# Mutating a minibinder against Desulfobacter Cas5/CasD

The target was the type I-E CRISPR-associated protein Cas5/CasD from Desulfobacter: MNNIQNCLGLYLDAPMQSWGYQSRFDRRTSFSFPTKSGIIGMICAAMGVDRSSPNILQDLSILKMTMLMFQNNGRLTDFHTVGGGWDKKSNAGHIVKTAQDRVGSTVITRREYLQQSRYGVLIMGESLFLKKIADALYDPKWGIWLGRKSCIPATPVCQGIFSDEKAAINHLEKIAGNQVLRTMEEADCFEEGSDTLNDIPVHFGKRSYSPRRVRI

The starting binder had 72 residues: DRRRLRRTRRALRRIIARITAHFLRMIANGDDTSEMGPDFDYRRSNSETGRLLREYSRIYRELVRVERRLAQ

Modelled complex:
Amino acid sequence: MNNIQNCLGLYLDAPMQSWGYQSRFDRRTSFSFPTKSGIIGMICAAMGVDRSSPNILQDLSILKMTMLMFQNNGRLTDFHTVGGGWDKKSNAGHIVKTAQDRVGSTVITRREYLQQSRYGVLIMGESLFLKKIADALYDPKWGIWLGRKSCIPATPVCQGIFSDEKAAINHLEKIAGNQVLRTMEEADCFEEGSDTLNDIPVHFGKRSYSPRRVRI
Amino acid sequence: DRRRLRRTRRALRRIIARITAHFLRMIANGDDTSEMGPDFDYRRSNSETGRLLREYSRIYRELVRVERRLAQ
């Protein structure tokens, strides 16, 4: 029986990152940490597996993931006007437009990016399964992106498999050149969590997600 | 292999800077940003975005290979 538990360490470093969460009709926001659905989507792309495959989503969703923040240097907001009588561009934050404020059926969309962010991801699991994930991330079938294709890794994402979380954290802190500033962990029960995130992917194509409790 | 590591890291930083500037210009100009989204197939596109992302992909894969060899 070779059921060894290890820790896969990922490093997420890019000029821009976008971890979509709580999309609204006129606004697509980014969460302050990598989302579990985002990490699973990245792994699926690396493996070259169909995102509609329920078996791989279930296998990946069971893995305990801890998110580490080493740096978060603000947000960039992109505004784009679609439809309506004229095309407009605007900077910075924006008040959500109501239907009564519509001008010639113009729709303003808003997308957020995290600037110069550095995160770590710790994935606990059985060593053979973690090796399968790591091998895919070392030689991805589809590219690896930190949320959106504009969010390109500046450093190799897969940092290796470690004996435990402490070893992985030590390695990631050395690469980042900073200690962990904030941590997001999965909670074992509702009462131990501080927040609920709908980021366990049930079906990417249907945008179907299940909730999990996290502790920030 | 350390000299190759340094060259590959430098090349990656350069291509990332070019791609970042390209995307920031698109945002600032209000251009169509569909190529920044998940459905863009950079491997088959003749656009500047496609060319940049293919070059990035080659350099990224090389960096991963060099780093893994040096870690062994």
């Amino acid at each position: 029986m070779n059921n060894i538990q290890n820790c896969l360490g990922l490093y997420l470093d890019a000029p821009m990152q976008s971890w979509g969460y709580q999309s609204r009709f006129d606004r697509r926001t980014s969460f302050s940490f990598p989302t579990k659905s985002g990490i699973i989507g990245m792994i699926c792309a690396a493996m070259g597996v169909d995102r509609s495959s329920p078996n791989i989503l279930q296998d990946l969703s069971i893995l305990k993931m801890t998110m580490l923040m080493f740096q978060n240097n603000g947000r960039l907001t992109d505004f784009h006007t679609v439809g309506g009588g004229w095309d407009k561009k605007s900077n910075a934050g924006h008040i959500v437009k109501t239907a009564q404020d519509r001008v010639g059926s113009t729709v303003i969309t808003r997308r957020e990016y995290l600037q110069q962010s550095r995160y770590g991801v710790l994935i606990m699991g059985e060593s053979l399964f973690l090796k399968k994930i790591a091998d895919a991330l070392y030689d991805p079938k589809w590219g690896i992106w930190l949320g959106r294709k504009s969010c390109i890794p500046a450093t190799p994402v897969c940092q290796g498999i470690f004996s435990d979380e402490k070893a992985a954290i030590n390695h990631l802190e050395k690469i980042a050149g900073n200690q962990v500033l904030r941590t997001m962990e999965e909670a074992d029960c509702f009462e131990e969590g501080s927040d609920t995130l709908n980021d366990i992917p049930v079906h990417f194509g249907k945008r179907s997600y299940s909730p999990r409790r996290v502790r920030i | 292999d350390r000299r190759r590591l340094r060259r590959t890291r430098r090349a990656l930083r350069r291509i990332i800077a070019r791609i970042t500037a390209h995307f920031l210009r698109m945002i600032a100009n209000g251009d169509d940003t569909s190529e920044m989204g998940p459905d863009f197939d950079y491997r088959r596109s003749n656009s500047e975005t496609g060319r940049l992302l293919r070059e990035y992909s080659r350099i990224y894969r090389e960096l991963v290979r060099v780093e893994r060899r040096l870690a062994q």

The site consisted mostly of target loops, with hydrophobic I152, P153, A154 and P156, aromatic Y138, W142 and W145, and charged D139 and K149. The binder met it with two helices and their connecting loop, and served as the first working design. All structures and binding outcomes here were computed, not measured.

## 1. E35→Q and V64→R

Binder loop residue E35 grazed target K149, while V64, in helix 2, packed against target Y138 and P156. Predicted affinity fell sharply, and the mutant had no reliable pose. A long, charged arginine probably suited that aromatic and proline surface poorly, though the mutations were not separated.

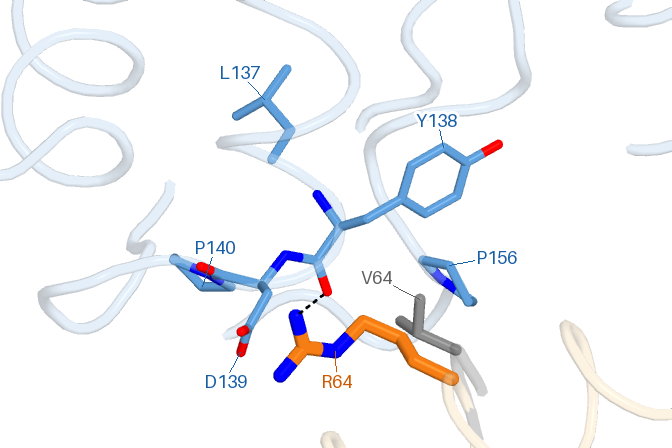
V64→R near target Y138 and P156, with the old side chain gray, the new one orange and target residues blue. Dashes in these pictures mark polar contacts in a single prediction; the description keeps to bonds found in a majority of the models.

## 2. I19→K and F23→M

In helix 1, I19 rested on target I152 and F23 on target S150. The mutant was a poorer predicted binder. M23 touched both target residues, but K19 found no lasting partner, and binder I16 left target P15 and A154. Trading a hydrophobic contact for a charge may have been the cost.

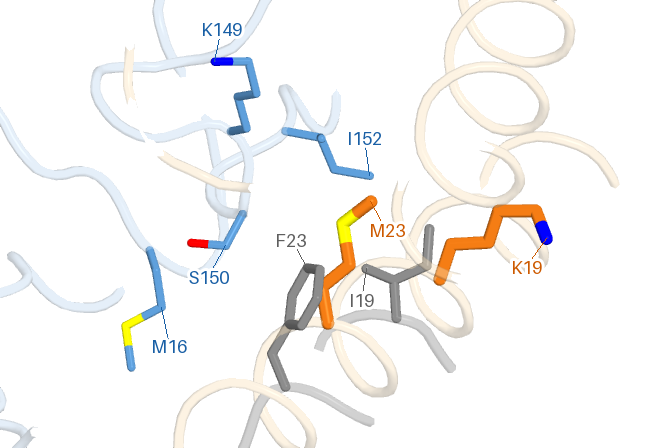
I19→K and F23→M beside target M16, S150 and I152.

## 3. A28→E and G37→N

A28, in helix 1, had no consistent target contact, and loop residue G37 only brushed target R148 and K149. Predicted affinity held steady. E28 and N37 stayed similarly peripheral, which likely explained the tolerance. The starting binder remained the working design.

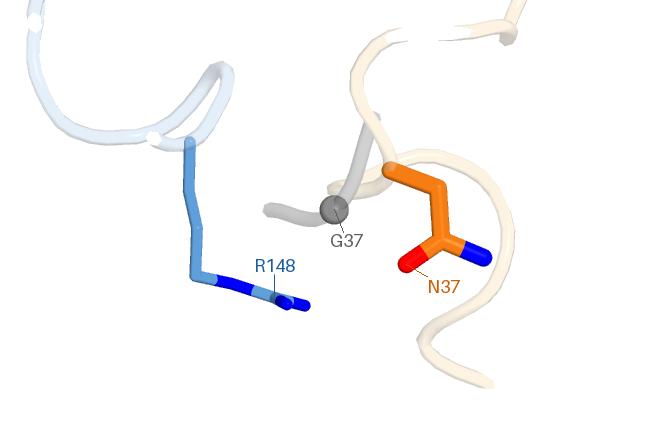
G37→N beside target R148.

## 4. L12→I and Y56→R

L12, in helix 1, lay against target A154. Y56, in helix 2, covered target W145, I152 and P153 and hydrogen-bonded to the P153 backbone. The pair was predicted to destabilize the complex severely, leaving no trustworthy pose. Arginine on a hydrophobic patch was a plausible cause, but the altered branching at 12 could also have mattered.

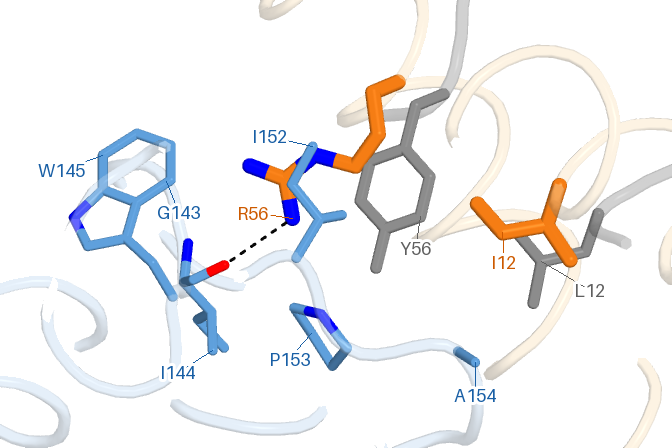
L12→I and Y56→R near target W145, I152, P153 and A154.

## 5. I16→F and I19→W

These helix 1 isoleucines both touched target I152, with I16 also reaching target P15 and A154. The mutations were predicted to diminish binding. F16 added target P153 and W19 hydrogen-bonded to the target S150 backbone, but binder M36 lost its backbone bond to target K149, and binder L53 and Y56 left target W145. The larger rings may have gained local contacts at their neighbors' expense.

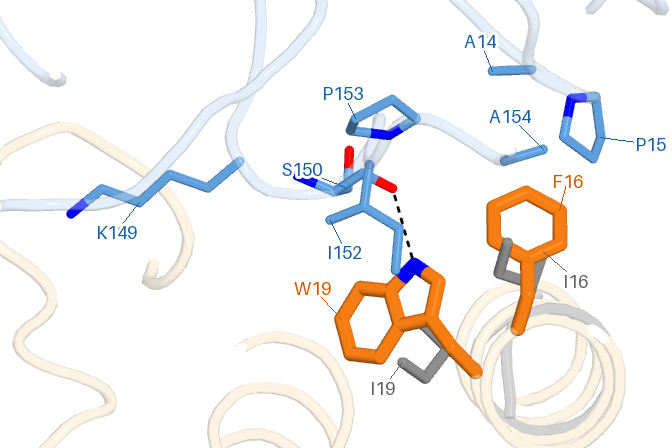
I16→F and I19→W among target P15, S150, I152, P153 and A154.

## 6. L12→R and F23→L

On helix 1, L12 contacted target A154 and F23 contacted target S150. This mutant was a much poorer predicted binder and could not be placed with confidence. Charge against a small nonpolar residue, or loss of the broad phenyl ring, could have been responsible.

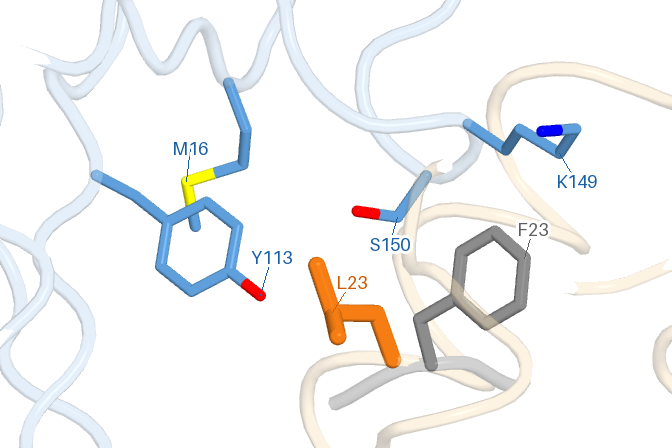
F23→L near target M16, Y113, K149 and S150.

## 7. I27→V and E35→Q

I27, in helix 1, leaned on target D78, and loop residue E35 skimmed target K149. Predicted binding was essentially unchanged, and the mutations were not kept. V27 and Q35 preserved those contacts. Tolerance of Q35 here pointed to V64→R as the likelier problem in mutant 1.

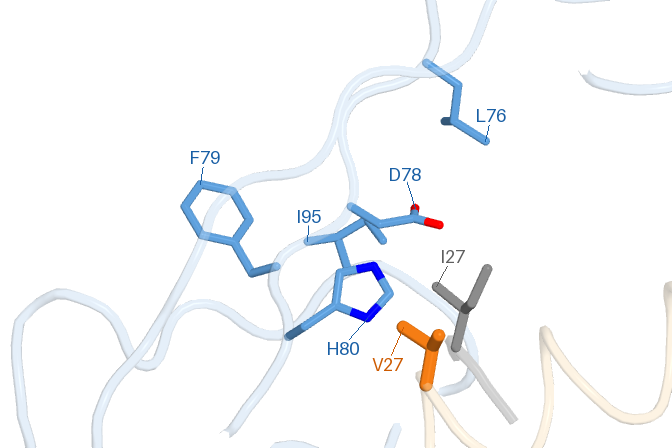
I27→V near target L76, D78 and H80.

## 8. R61→K and E67→S

In helix 2, R61 formed a salt bridge with target D139 and both packed on target P140 and hydrogen-bonded to its backbone. E67 lay against target P156. The mutant was a comparable predicted binder and was not adopted. K61 reproduced arginine's interactions, suggesting that either cation served, while S67 hardly reached P156, apparently at little cost.

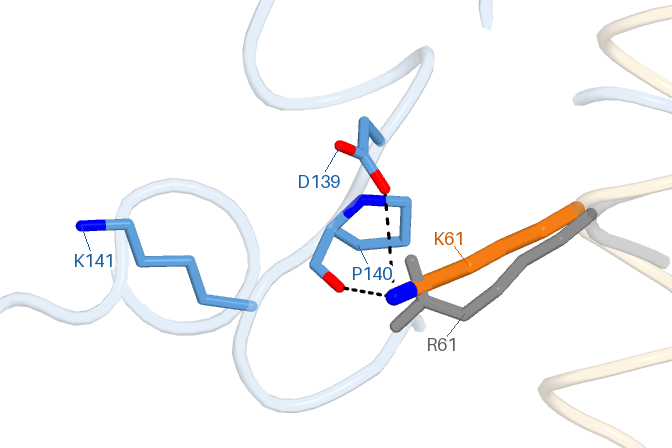
R61→K beside target D139, P140 and K141.

## 9. M36→F and G37→W

Loop residue M36 packed against target Y113 and S150 and shared a backbone hydrogen bond with target K149. G37 lightly touched target R148 and K149. Predicted affinity stayed level, so the working design stood. F36 kept the backbone bond, while W37 lay on R148 and bonded to K149 through its own backbone. Reliance on main-chain bonds may have made these positions forgiving.

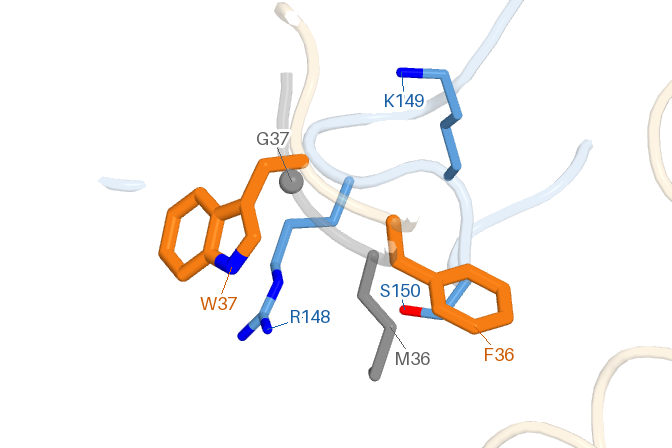
M36→F and G37→W by target R148, K149 and S150, with the old binder laid onto the new pose.

## 10. Y60→K and R68→E

In helix 2, Y60 packed against target P156 and hydrogen-bonded to the target V157 backbone, while R68 rested on target Y138. Predicted affinity fell. The binder took a different pose, with K60 pairing with target D13 but also sitting near the like charge of target R118, and E68 just reaching target G177. The new salt bridge apparently could not replace the original packing.

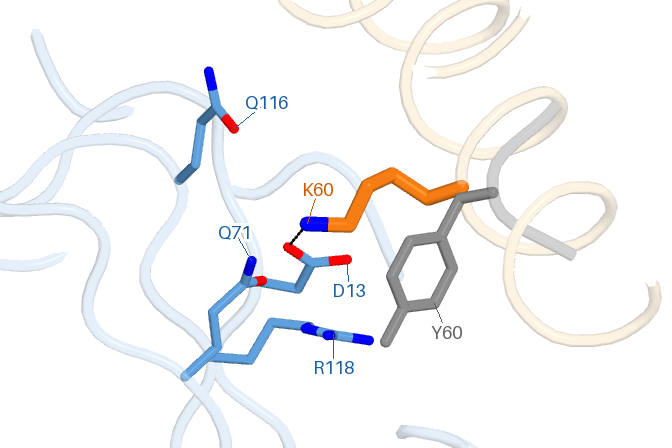
Y60→K near target D13 and R118, with the old binder laid onto the new pose.

## 11. T20→N and P38→Y

T20, in helix 1, grazed target P15, and the backbone of loop residue P38 hydrogen-bonded to target K149. The mutations were predicted to destabilize the complex. N20 brushed target M16, while Y38 lost the K149 bond and lay against target R51. The bulky ring may have redirected the loop, although N20 could have contributed.

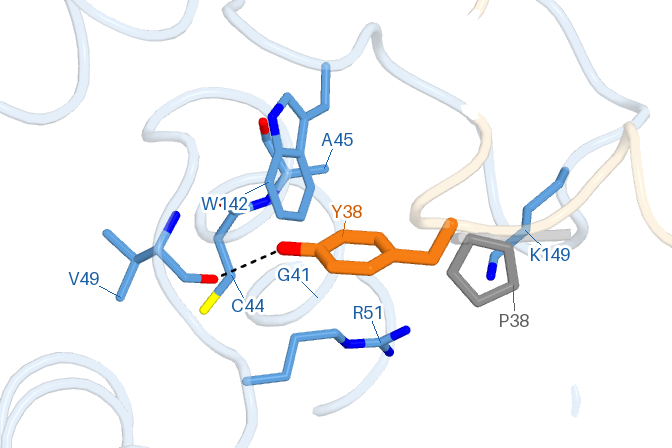
P38→Y near target R51, W142 and K149, with the old binder laid onto the new pose.

## 12. Y42→K and Y60→N

Loop residue Y42 packed against target W145 and K149, and Y60 engaged target P156 and the V157 backbone. The result was a poorer predicted binder with a different pose. K42 hydrogen-bonded to the backbones of target P140 and K141, while N60 still touched P156 but lacked the V157 bond. Losing both rings probably removed packing that positioned the binder.

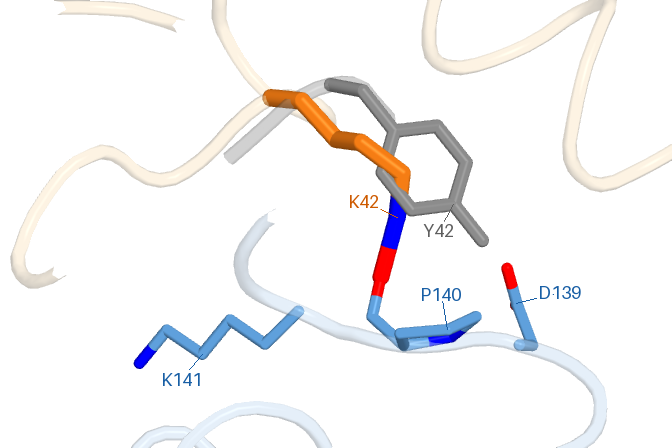
Y42→K by target D139, P140 and K141, with the old binder laid onto the new pose.

## 13. E55→R and V64→I

In helix 2, E55 had no regular target partner, while V64 sat against target Y138 and P156. The pair was predicted to boost binding, and this mutant became the working design. I64 kept both contacts and R55 made no persistent ones. Elsewhere, binder T20, F23 and M36 engaged target P15, M16 and R148, respectively, while binder L53 and Y56 left target W145. Isoleucine's extra carbon may have filled the hydrophobic surface better, but an indirect effect of R55 remained possible.

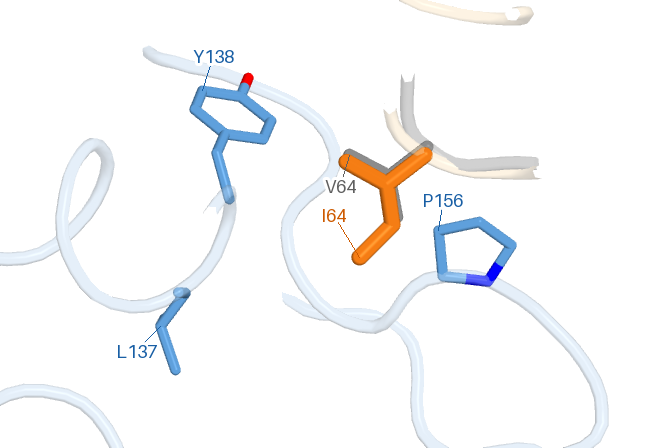
V64→I against target L137, Y138 and P156.

## 14. P38→A and L63→I

P38 bonded through its loop backbone to target K149, and L63, in helix 2, packed against target P156. Predicted affinity barely moved, and neither mutation was retained. A38 kept the bond, suggesting that proline itself was dispensable, while I63 only skimmed P156.

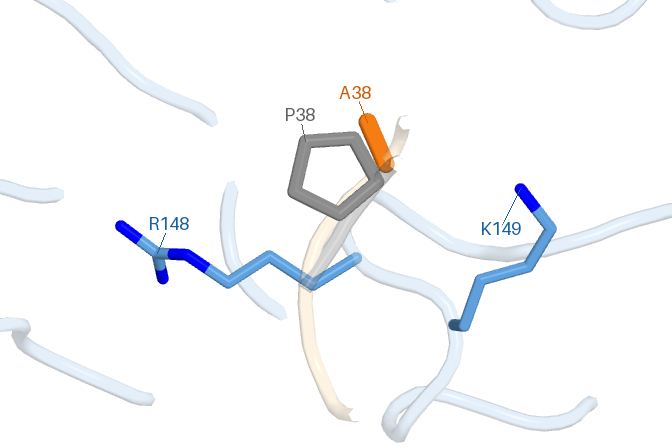
P38→A beside target R148 and K149.

## 15. N29→Y and Y60→K

N29, in helix 1, lacked a stable target contact. Y60 now covered target P153 and P156 while bonding to the V157 backbone. The mutations were predicted to diminish binding greatly, and no dependable pose emerged. Every mutant replacing Y60 had fared worse, implicating its ring and hydroxyl, although each carried a second mutation.

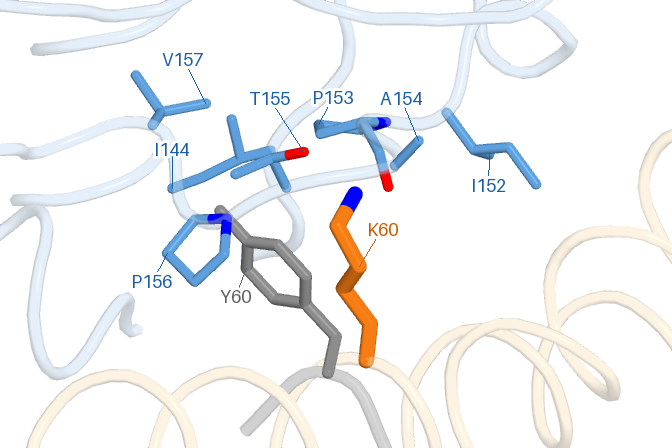
Y60→K near target P153, P156 and V157, with the mutant laid onto the earlier design's pose.

## 16. D31→E and Y56→M

Loop residue D31 had no sustained target contact. Y56 packed against target I152 and P153 and bonded to the P153 backbone. Predicted affinity rose, and both mutations entered the working design. The pose shifted: M56 kept only I152, E31 brushed target H80, binder F23 moved from target M16 to I152, and binder L24 and I27 settled onto M16. Binder I16 left target P15 and A154. Flexible methionine, uncharged unlike the arginine tried earlier, may have allowed this repacking, though its effect was not isolated.

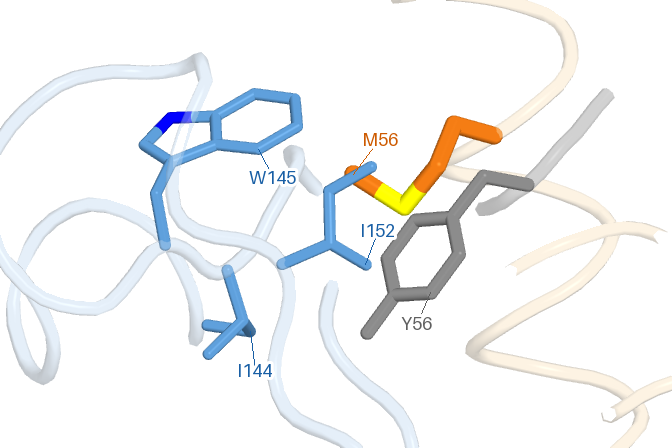
Y56→M near target I144, W145 and I152, with the old binder laid onto the new pose.

## 17. T20→S and E35→M

T20, in helix 1, now packed against target P15, while loop residue E35 still grazed target K149. The mutant was a better predicted binder and became the working design. S20 lightly touched target P15, M16 and I152, and M35 remained marginal. Binder M36 gained packing on K149 as binder I16 left I152. These small changes did not clearly explain the gain.

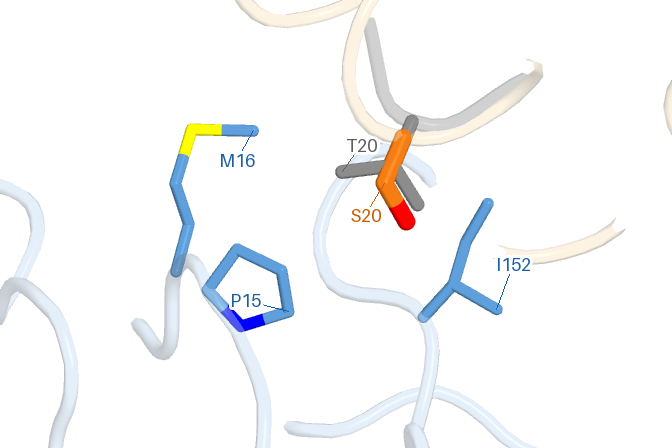
T20→S beside target P15, M16 and I152.

## The resulting design

Mutant 17 was the best overall, a far better predicted binder than the start, with a confidently modelled interface. It carried T20→S, D31→E, E35→M, E55→R, Y56→M and V64→I.

Its sequence was: DRRRLRRTRRALRRIIARISAHFLRMIANGEDTSMMGPDFDYRRSNSETGRLLRRMSRIYRELIRVERRLAQ

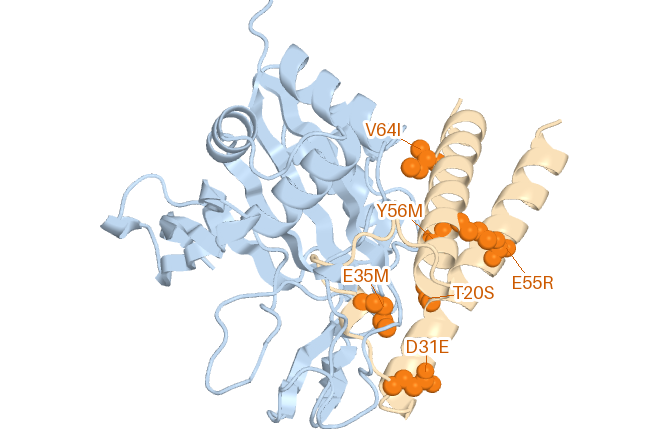
The final complex, with the target pale blue, the binder pale orange and side chains differing from the start as orange spheres.

## What the predictions favored

Since mutations came in pairs, these preferences were inferred. The predictions favored hydrophobic coverage of target I152 by binder I19, F23 and M56, and of target M16 by binder L24 and I27. Around target P156, they favored binder tyrosine at 60, combining ring packing with hydrogen bonds to the target backbone, and a branched aliphatic residue at 64 reaching target Y138.

The binder loop held target K149 through backbone bonds at 36 and 37, with Y42 against target W145 and K149. Small or cyclic aliphatic residues suited binder 38. Target D139 paired with a binder cation, at 61 initially and 65 finally.

The predictions argued against charge at binder 19, 56, 60 and 64, large aromatics at 16 and 19 together, and tyrosine at 38. Replacing binder L12 also warranted caution, although it was absent from the final interface.